Tuning a minibinder against steroid delta-isomerase

A tryptophan sits in a loop at this site on steroid delta-isomerase from Pseudomonadota, in the company of several phenylalanines, a few arginines and a helical stretch rich in leucine and isoleucine. All structures and outcomes here are computer predictions of binding, with nothing measured at the bench.

The target sequence: MTRAAAERLAEFYATLTPQSLASLADFYAPDARFVDPFNDVTGLDAIAHIFRHMFATVEAPRFEVTSCLAGEREAMLAWTFRFGAGRACREIRGVTQLRFDAGGRVIEHIDHWDPARQLYEHIPLIGCILRTLRHRLAAP

The starting binder, 76 residues long: SLNGMSIEEVIQILKDALRILQLIIRNTDSETIRREARDLAYDVKDIVTMAYNKGYLTPQQTRDLMDFADDVLFNN

Computed backbone of the complex, before any changes:
């Protein structure tokens, strides 16, 4: 059932860790296409790379899926992505379009979010990261 | 000292920052926000210079990062 598959994927995102990426094949077909504002890739290794890069570069990333609409072999997930801690916490809202194979694995994943409007809220975060790097490089 | 962070991780962080700054500069209606994003791109250039002078970056890595930063600053 496509609804059940979409709900399983939503739970996978809500509990995502670097370790849970080992389970990616349970949710995505081997030749799945993954598209977001920065990426258009195919295959599990490329998809895993996107998520590993996120964990390497983003502080405390977490997803909350707020709505799930499912059709015959398609679904839409509305989500909020949060990162950072305390007063530095920021969020991005978006929607994911999904298409599924007959076995309930994703064959196409397309993220829609406005990187420019939401991303300007990250200017303080980028500033903080760059100040940290400068401090580390200046140290003896 | 990079203290547990590889130079490859630093390079990727700088590239990611530049990509985000480029999107902001190209798409914002606010000159204040555009200026803030440009200031951060100049900060990336300063950091690249420091890393090169400390021996962490090759000349090629430095050139690639500087060219990207210049593209962000001057090619909208």
């Amino acid at each position: 059932m496509t609804r059940a598959a979409a709900e399983r994927l939503a739970e996978f995102y809500a509990t995502l860790t670097p370790q849970s990426l080992a389970s990616l094949a349970d949710f995505y077909a081997p030749d799945a296409r993954f598209v977001d504002p920065f990426n258009d890739v195919t295959g599990l290794d490329a998809i895993a790379h996107i998520f590993r890069h996120m964990f390497a570069t983003v502080e405390a990333p977490r997803f909350e899926v707020t709505s799930c609409l499912a059709g015959e072999r398609e679904a839409m997930l509305a989500w909020t992505f949060r990162f950072g801690a305390g007063r530095a916490c920021r969020e991005i809202r978006g929607v994911t379009q999904l298409r599924f194979d007959a076995g309930g694995r994703v064959i196409e994943h397309i993220d829609h979010w406005d990187p420019a409007r939401q991303l300007y809220e990250h200017i303080p975060l980028i500033g903080c990261i760059l100040r940290t790097l400068r401090h580390r490089l200046a140290a003896p | 000292s990079l203290n547990g962070m590889s130079i490859e991780e630093v390079i990727q962080i700088l590239k990611d920052a530049l990509r985000i700054l480029q999107l902001i500069i190209r798409n914002t209606d606010s000159e204040t926000i555009r200026r803030e994003a440009r200031d951060l791109a100049y900060d990336v250039k300063d950091i690249v210079t420091m890393a090169y002078n400390k021996g962490y970056l090759t000349p090629q890595q430095t050139r690639d990062l500087m060219d990207f930063a210049d593209d962000v600053l001057f090619n909208n």

Each round alters the current lead and is compared with it. Replaced residues always belong to the binder, and the partners they touch belong to the target.

Round 1 makes Q12S in the first helix and D29Q in the following loop. The starting design has no reliable placement on the target, so neither old residue has known partners. The variant ranks about the same and is equally unsettled, so these polar swaps are not kept.

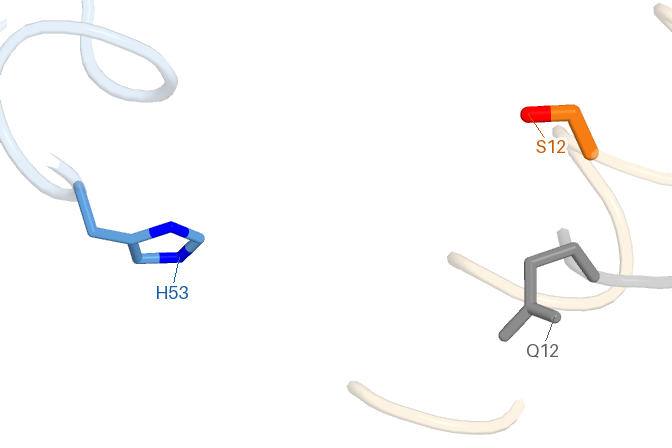
Q12S near target His53, with the old side chain in gray, the new one in orange and target residues in blue. Here and below, any dashes link polar atoms that lie close in one sampled model; the discussion ignores those that don't recur across predictions.

Round 2 tries D43E in the second helix and Y56F in a loop, again with no known contacts to lose. The ranking holds level. Lengthening an acid and removing a hydroxyl leave the binder unplaced, and the starting design stays.

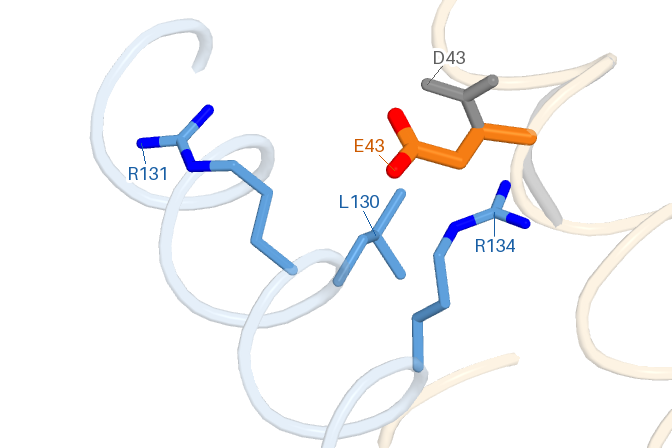
D43E with target Leu130, Arg131 and Arg134, the old binder overlaid on the new pose.

Round 3 combines I24G in the first helix with D43E and A51W in the second, all without established partners. This ranks lower and is dropped. No dependable interface appears, though glycine may weaken its helix and tryptophan may crowd an alanine's space.

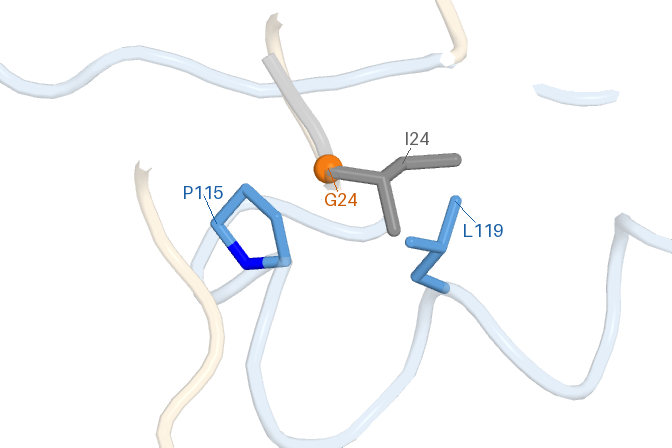
I24G with target Pro115 and Leu119, the old binder overlaid on the new pose.

Round 4 rebuilds the second helix of the still unplaced binder with I33W, A37W, V44W and I47N. It also ranks lower, and the pose remains uncertain. So much bulk, along with a polar group in place of isoleucine, could disturb the binder's own packing.

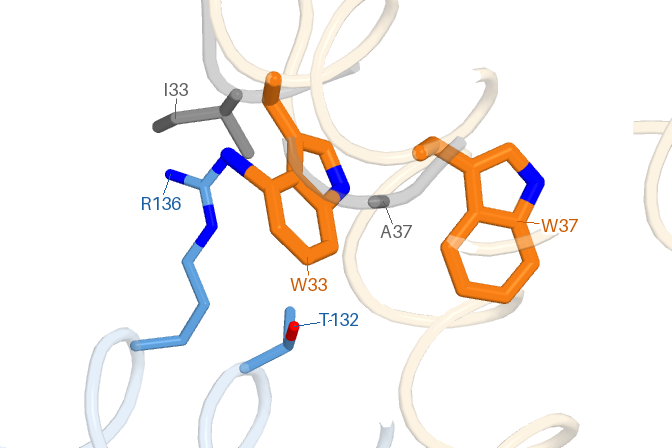
I33W and A37W with target Thr132 and Arg136, the old binder overlaid on the new pose.

Round 5 pairs L23S in the first helix with D43E, and neither old residue has a defined contact. The ranking does not move. With no trustworthy pose on either side, this says little about either position, and the starting design remains the current lead.

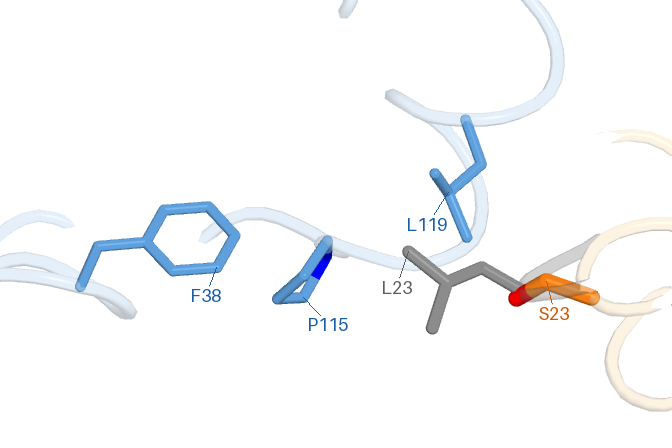
L23S with target Phe38, Pro115 and Leu119.

Round 6 puts A17E, I20M and L23M along one face of the first helix, where no partners are yet known. The design ranks higher and becomes the current lead, now with a defined pose. Glu17 forms a salt bridge with target Arg90 and touches Ile126. Met20 lies against Phe83, Arg90, Leu119, His122 and Ile126, while Met23 meets Val58, Phe83 and Leu119. Flexible methionines plausibly mold to this greasy surface while the charge pair orients the helix, but the three replacements share the credit.

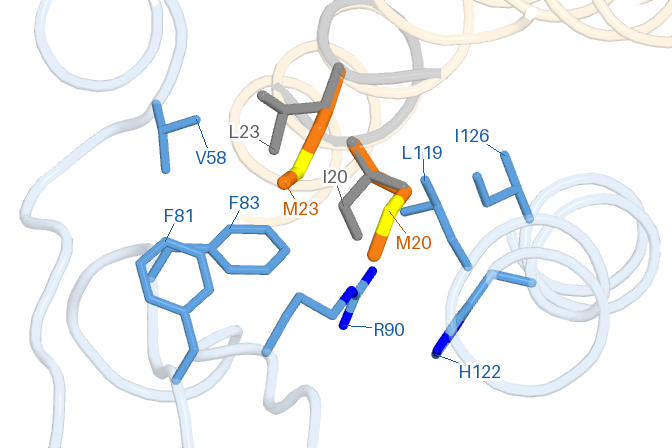
I20M and L23M with target Val58, Phe81, Phe83, Arg90, Leu119, His122 and Ile126, the old binder overlaid on the new pose.

Round 7 makes R26E and N27K where the first helix ends. Arg26 rests on target Thr57, and Asn27 on Phe38. The pair ranks higher and is carried forward. Glu26 hydrogen bonds to His53, and Lys27 keeps Phe38 while adding a backbone hydrogen bond to Tyr120. Either link could help secure this end of the helix.

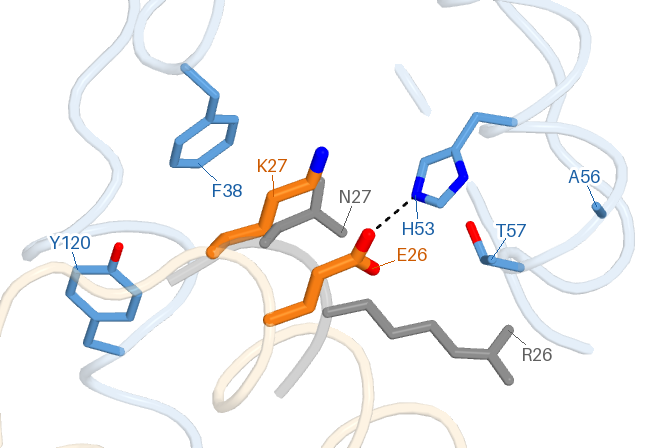
N27K and R26E with target Phe38, His53, Ala56, Thr57 and Tyr120.

Round 8 brings S1D, E17N, E31P and D43E. Ser1 makes backbone hydrogen bonds with target Arg136 and Ala139, Glu17 pairs with Arg90 and touches Ile126 and Ile129, Glu31 has no steady partner, and Asp43 pairs with Arg134. The result ranks lower and is discarded. Asp1 lets go, Pro31 finds no partner, Asn17 keeps only Ile126, and Glu43 merely grazes Leu130 and Arg134. Losing the salt bridges is a likely cost, although Met20 also slips off Phe83.

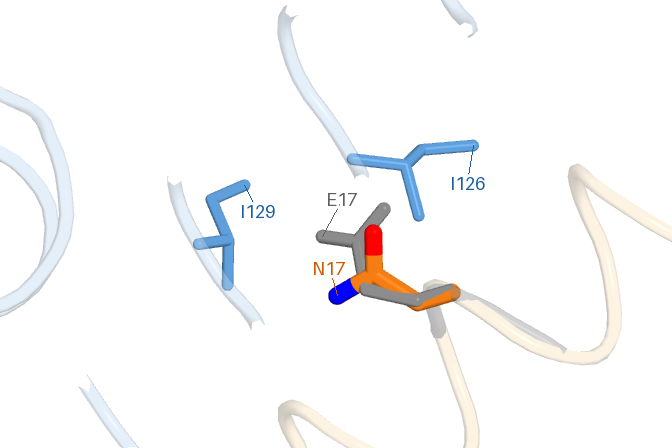
E17N with target Ile126 and Ile129, the old binder overlaid on the new pose.

Round 9 tests L14W and M23F in the first helix. Leu14 contacts target Leu133, and Met23 sits among Val58, Phe83 and Leu119. The variant ranks far lower and is dropped. Its pose is no longer dependable, perhaps because one or both rigid rings cannot fit where an aliphatic chain does.

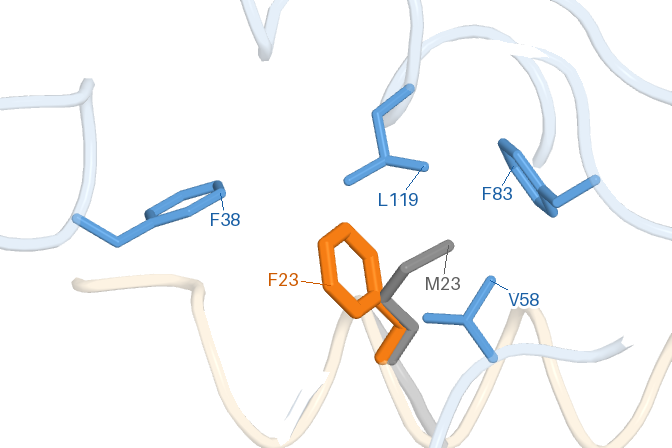
M23F with target Phe38, Val58, Phe83 and Leu119.

Round 10 is V44I alone, at a second-helix valine touching target Leu130. It ranks level with the current lead, which stays. Isoleucine touches the same leucine, so the extra carbon seems tolerated without adding anything.

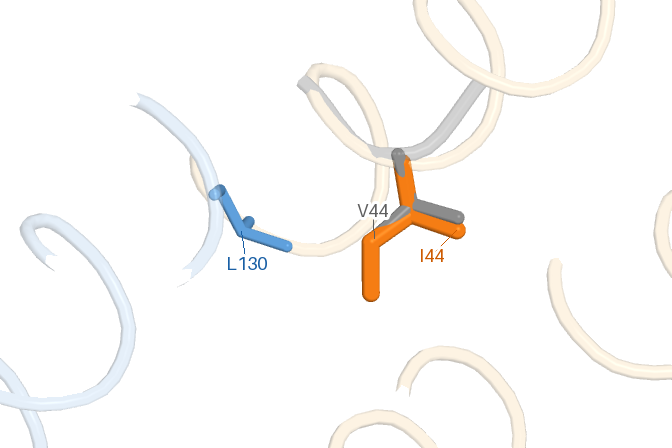
V44I with target Leu130.

Round 11 reverses a loop charge with K27E. Lys27 leans on target Phe38 and bonds through its backbone to Tyr120. Glutamate ranks lower and is not kept. The Phe38 contact survives but the hydrogen bond goes, suggesting a shifted loop, possibly from placing another acid near the binder's own Glu26 and Asp29.

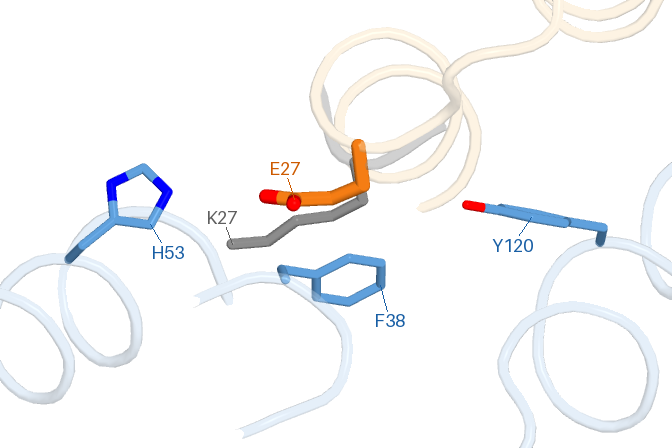
K27E with target Phe38, His53 and Tyr120.

Round 12 combines L21K, K27Y, T28V and I33L. Leu21 touches target Ile126, Lys27 holds Phe38 and Tyr120, and Thr28 and Ile33 both lie against Tyr120. This set ranks far lower and is set aside. The model can no longer place the binder reliably. A charge against Ile126 and reshaped surroundings for Tyr120 are both plausible causes.

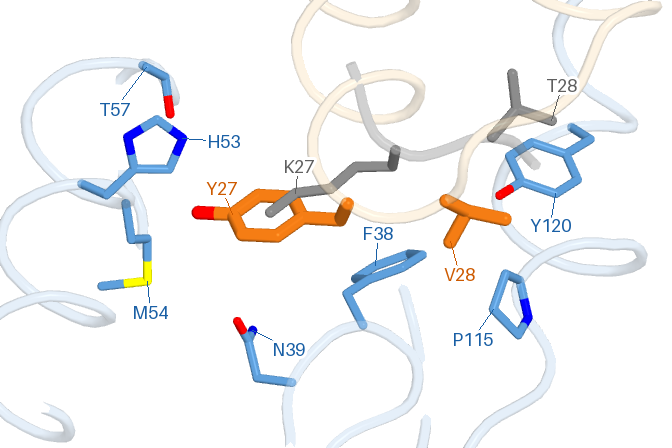
K27Y and T28V with target residues including Phe38, His53 and Tyr120, the variant overlaid on the earlier pose.

Round 13 makes R19D, K27N, D43E and K54R. Arg19 pairs with target Glu59, Lys27 holds Phe38 and Tyr120, Asp43 pairs with Arg134, and Lys54 bonds to the backbone of Leu137. The combination ranks higher, and all four replacements enter the current lead.

Asp19 trades Glu59 for contact with Gly84 and hydrogen bonds to the backbone of Ala85 and Gly86, while binder Asp16 gains bonds to the backbone of Arg87 and Ala88. Short carboxylates suit a loop's exposed amides, which may be the attraction. The restored Asn27 adds Trp113 and Leu119 to its partners, Glu43 keeps the salt bridge, and Arg54 bonds to the backbone of Ala138 and Ala139. No single replacement can claim the gain.

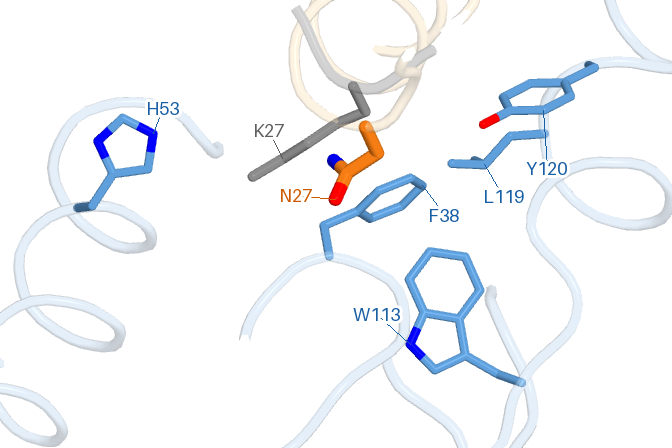
K27N with target Phe38, His53, Trp113, Leu119 and Tyr120.

Round 14 tries E9D, L21F, A51S and R54L. Glu9 has no steady partner, Leu21 touches target Ile126, Ala51 touches Leu137, and Arg54 holds the backbone near the target's C-terminus. The design ranks far lower and is dropped. No reliable pose remains. Leucine cannot supply arginine's side-chain hydrogen bonds, but the ring at 21 or the hydroxyl at 51 could matter as much.

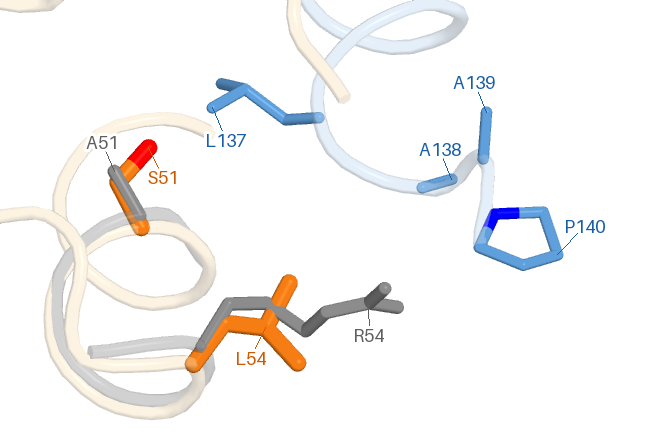
R54L and A51S with target Leu137, Ala138, Ala139 and Pro140, the variant overlaid on the earlier pose.

Round 15 is E26N alone. Glu26 hydrogen bonds to target His53 and rests on Thr57. Asparagine ranks far higher and joins the current lead. It keeps only Thr57, so its own contacts do not explain the gain. Elsewhere, binder Asp19 now touches Ala85 and Asn75 bonds to the backbone of Ala56, while Asn27 leaves Leu119. A shorter, neutral side chain may let the binder seat better.

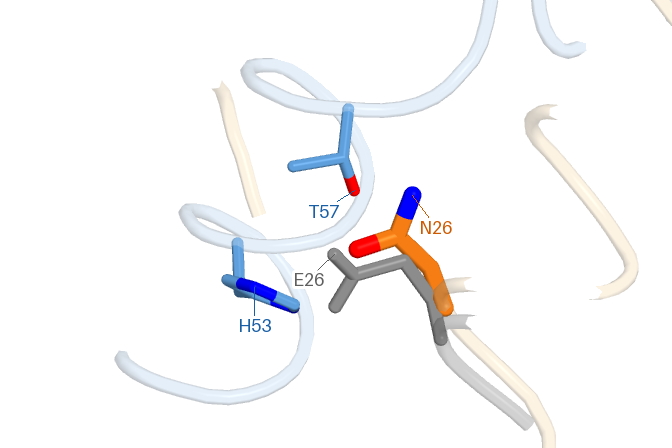
E26N with target His53 and Thr57.

Round 16 makes D19R, M23F, N26R and R54K. Asp19 grips the target's Gly84 to Gly86 loop, Met23 nestles among Val58, Phe81, Phe83, Ile92 and Leu119, Asn26 touches Thr57, and Arg54 bonds to the backbone from Leu137 to Ala139. The variant ranks far lower and is not kept. Arg19 returns to Glu59, and binder Asp16 loses its bonds to Arg87 and Ala88. Phe23 misses both target phenylalanines, Arg26 stays on Thr57, and Lys54 loses Ala139. Several anchors seem to loosen together.

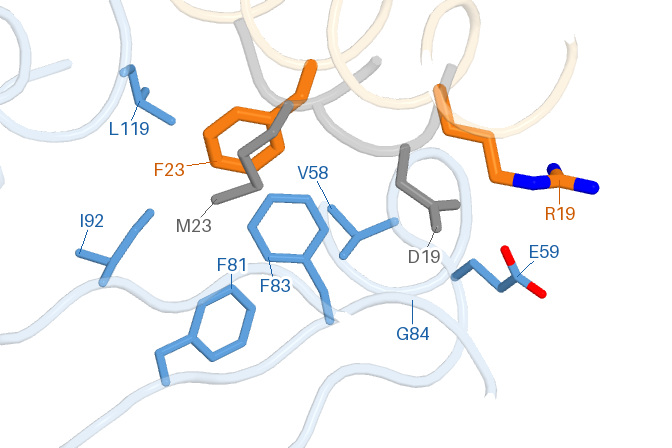
M23F and D19R with target Val58, Glu59, Phe81, Phe83, Gly84, Ile92 and Leu119.

Round 17 pairs K15N with D46E. Lys15 only brushes target Gly86, and Asp46 only brushes Arg134. Together the replacements rank far lower, so the current lead stands. Asn15 has no steady partner, while Glu46 actually gains a salt bridge to Arg134. Meanwhile binder Asp19 loses its packing against Ala85, Met23 loses Ile92 and Asn27 loses Trp113. The first helix may be displaced, though the contacts leave the size of the drop unclear.

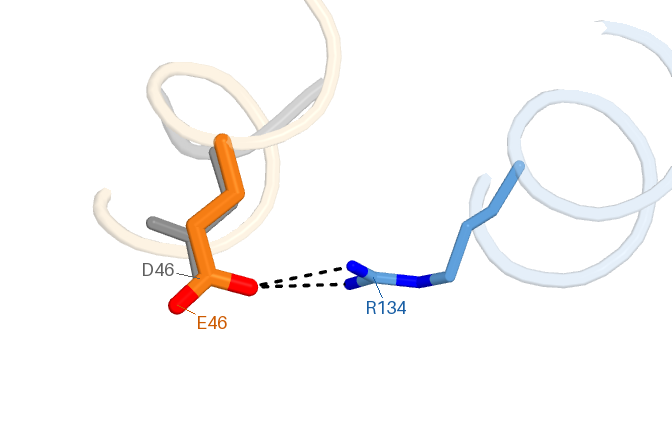
D46E with target Arg134.

Round 18 makes E43P in the middle of the second helix, where Glu43 pairs with target Arg134. Proline ranks far lower and is discarded. The pose becomes uncertain, probably because proline both removes the charge and breaks the helix's hydrogen bonding.

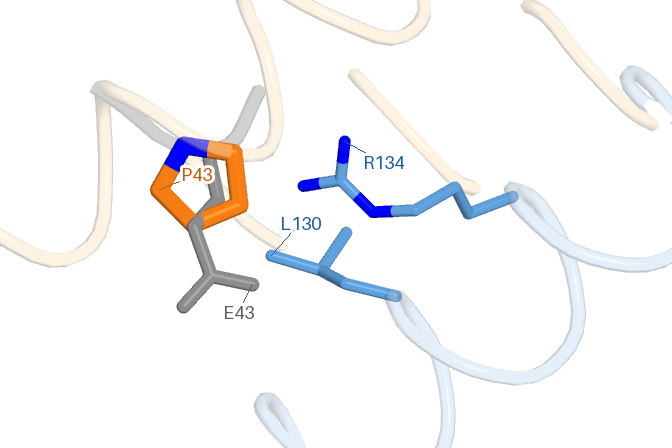
E43P with target Leu130 and Arg134, the variant overlaid on the earlier pose.

Round 19 tests M20L in the first helix. Met20 spans target Phe83, Arg90, Leu119, His122 and Ile126. The leucine version ranks lower and is dropped. It no longer reaches Phe83 or Leu119, and binder Asn27 loses Trp113 and its bond to Tyr120. Methionine's longer, unbranched chain appears to bridge this pocket better.

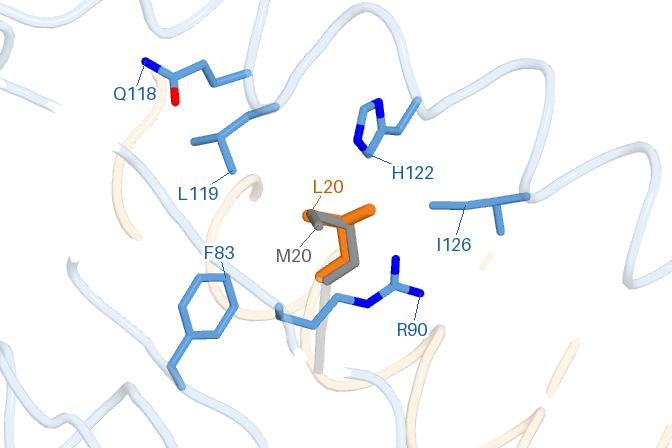
M20L with target Phe83, Arg90, Gln118, Leu119, His122 and Ile126.

The best design is the one from round 15. It carries A17E, R19D, I20M, L23M, R26N, D43E and K54R, ranks far higher than the start, and has a confidently predicted interface.

Its sequence: SLNGMSIEEVIQILKDELDMLQMIINNTDSETIRREARDLAYEVKDIVTMAYNRGYLTPQQTRDLMDFADDVLFNN

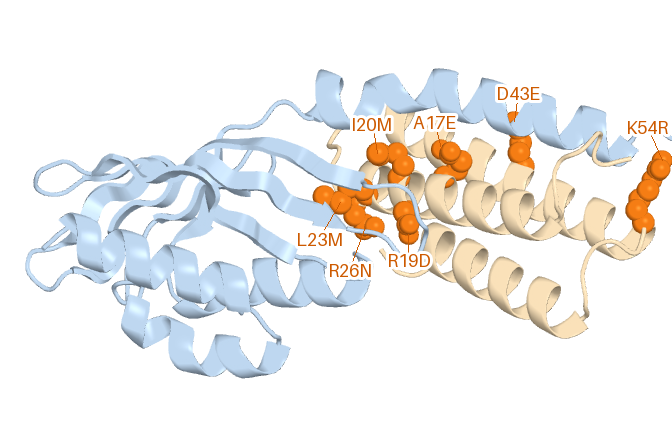
The final complex, with the target in pale blue, the binder in pale orange and side chains that differ from the start as orange spheres.

For this target, the predictions favor flexible hydrophobic side chains at the center, with methionines at binder positions 20 and 23 reaching target Phe83 and Leu119. Around them, binder Leu14, Leu21, Leu40, Val44, Ile47 and Ala51 cover the target's nonpolar stretch from Ile123 to Leu137. At the rim they favor acids at 17 and 43 for target Arg90 and Arg134, aspartates at 16 and 19 for the backbone from Ala85 to Ala88, and arginine at 54 for the C-terminal backbone. Asparagine suits position 26 beside target Thr57 and position 27 beside Phe38, Trp113 and Tyr120. Single replacements directly support Met20 and Asn26, while most other preferences rest on combined changes or modelled contacts.

The predictions disfavor leucine at 20, glutamate at 27, proline at 43 and, less certainly, aromatic rings at 14, 21 and 23. They also caution against counting on an extra salt bridge when the first helix loses contacts in the same design.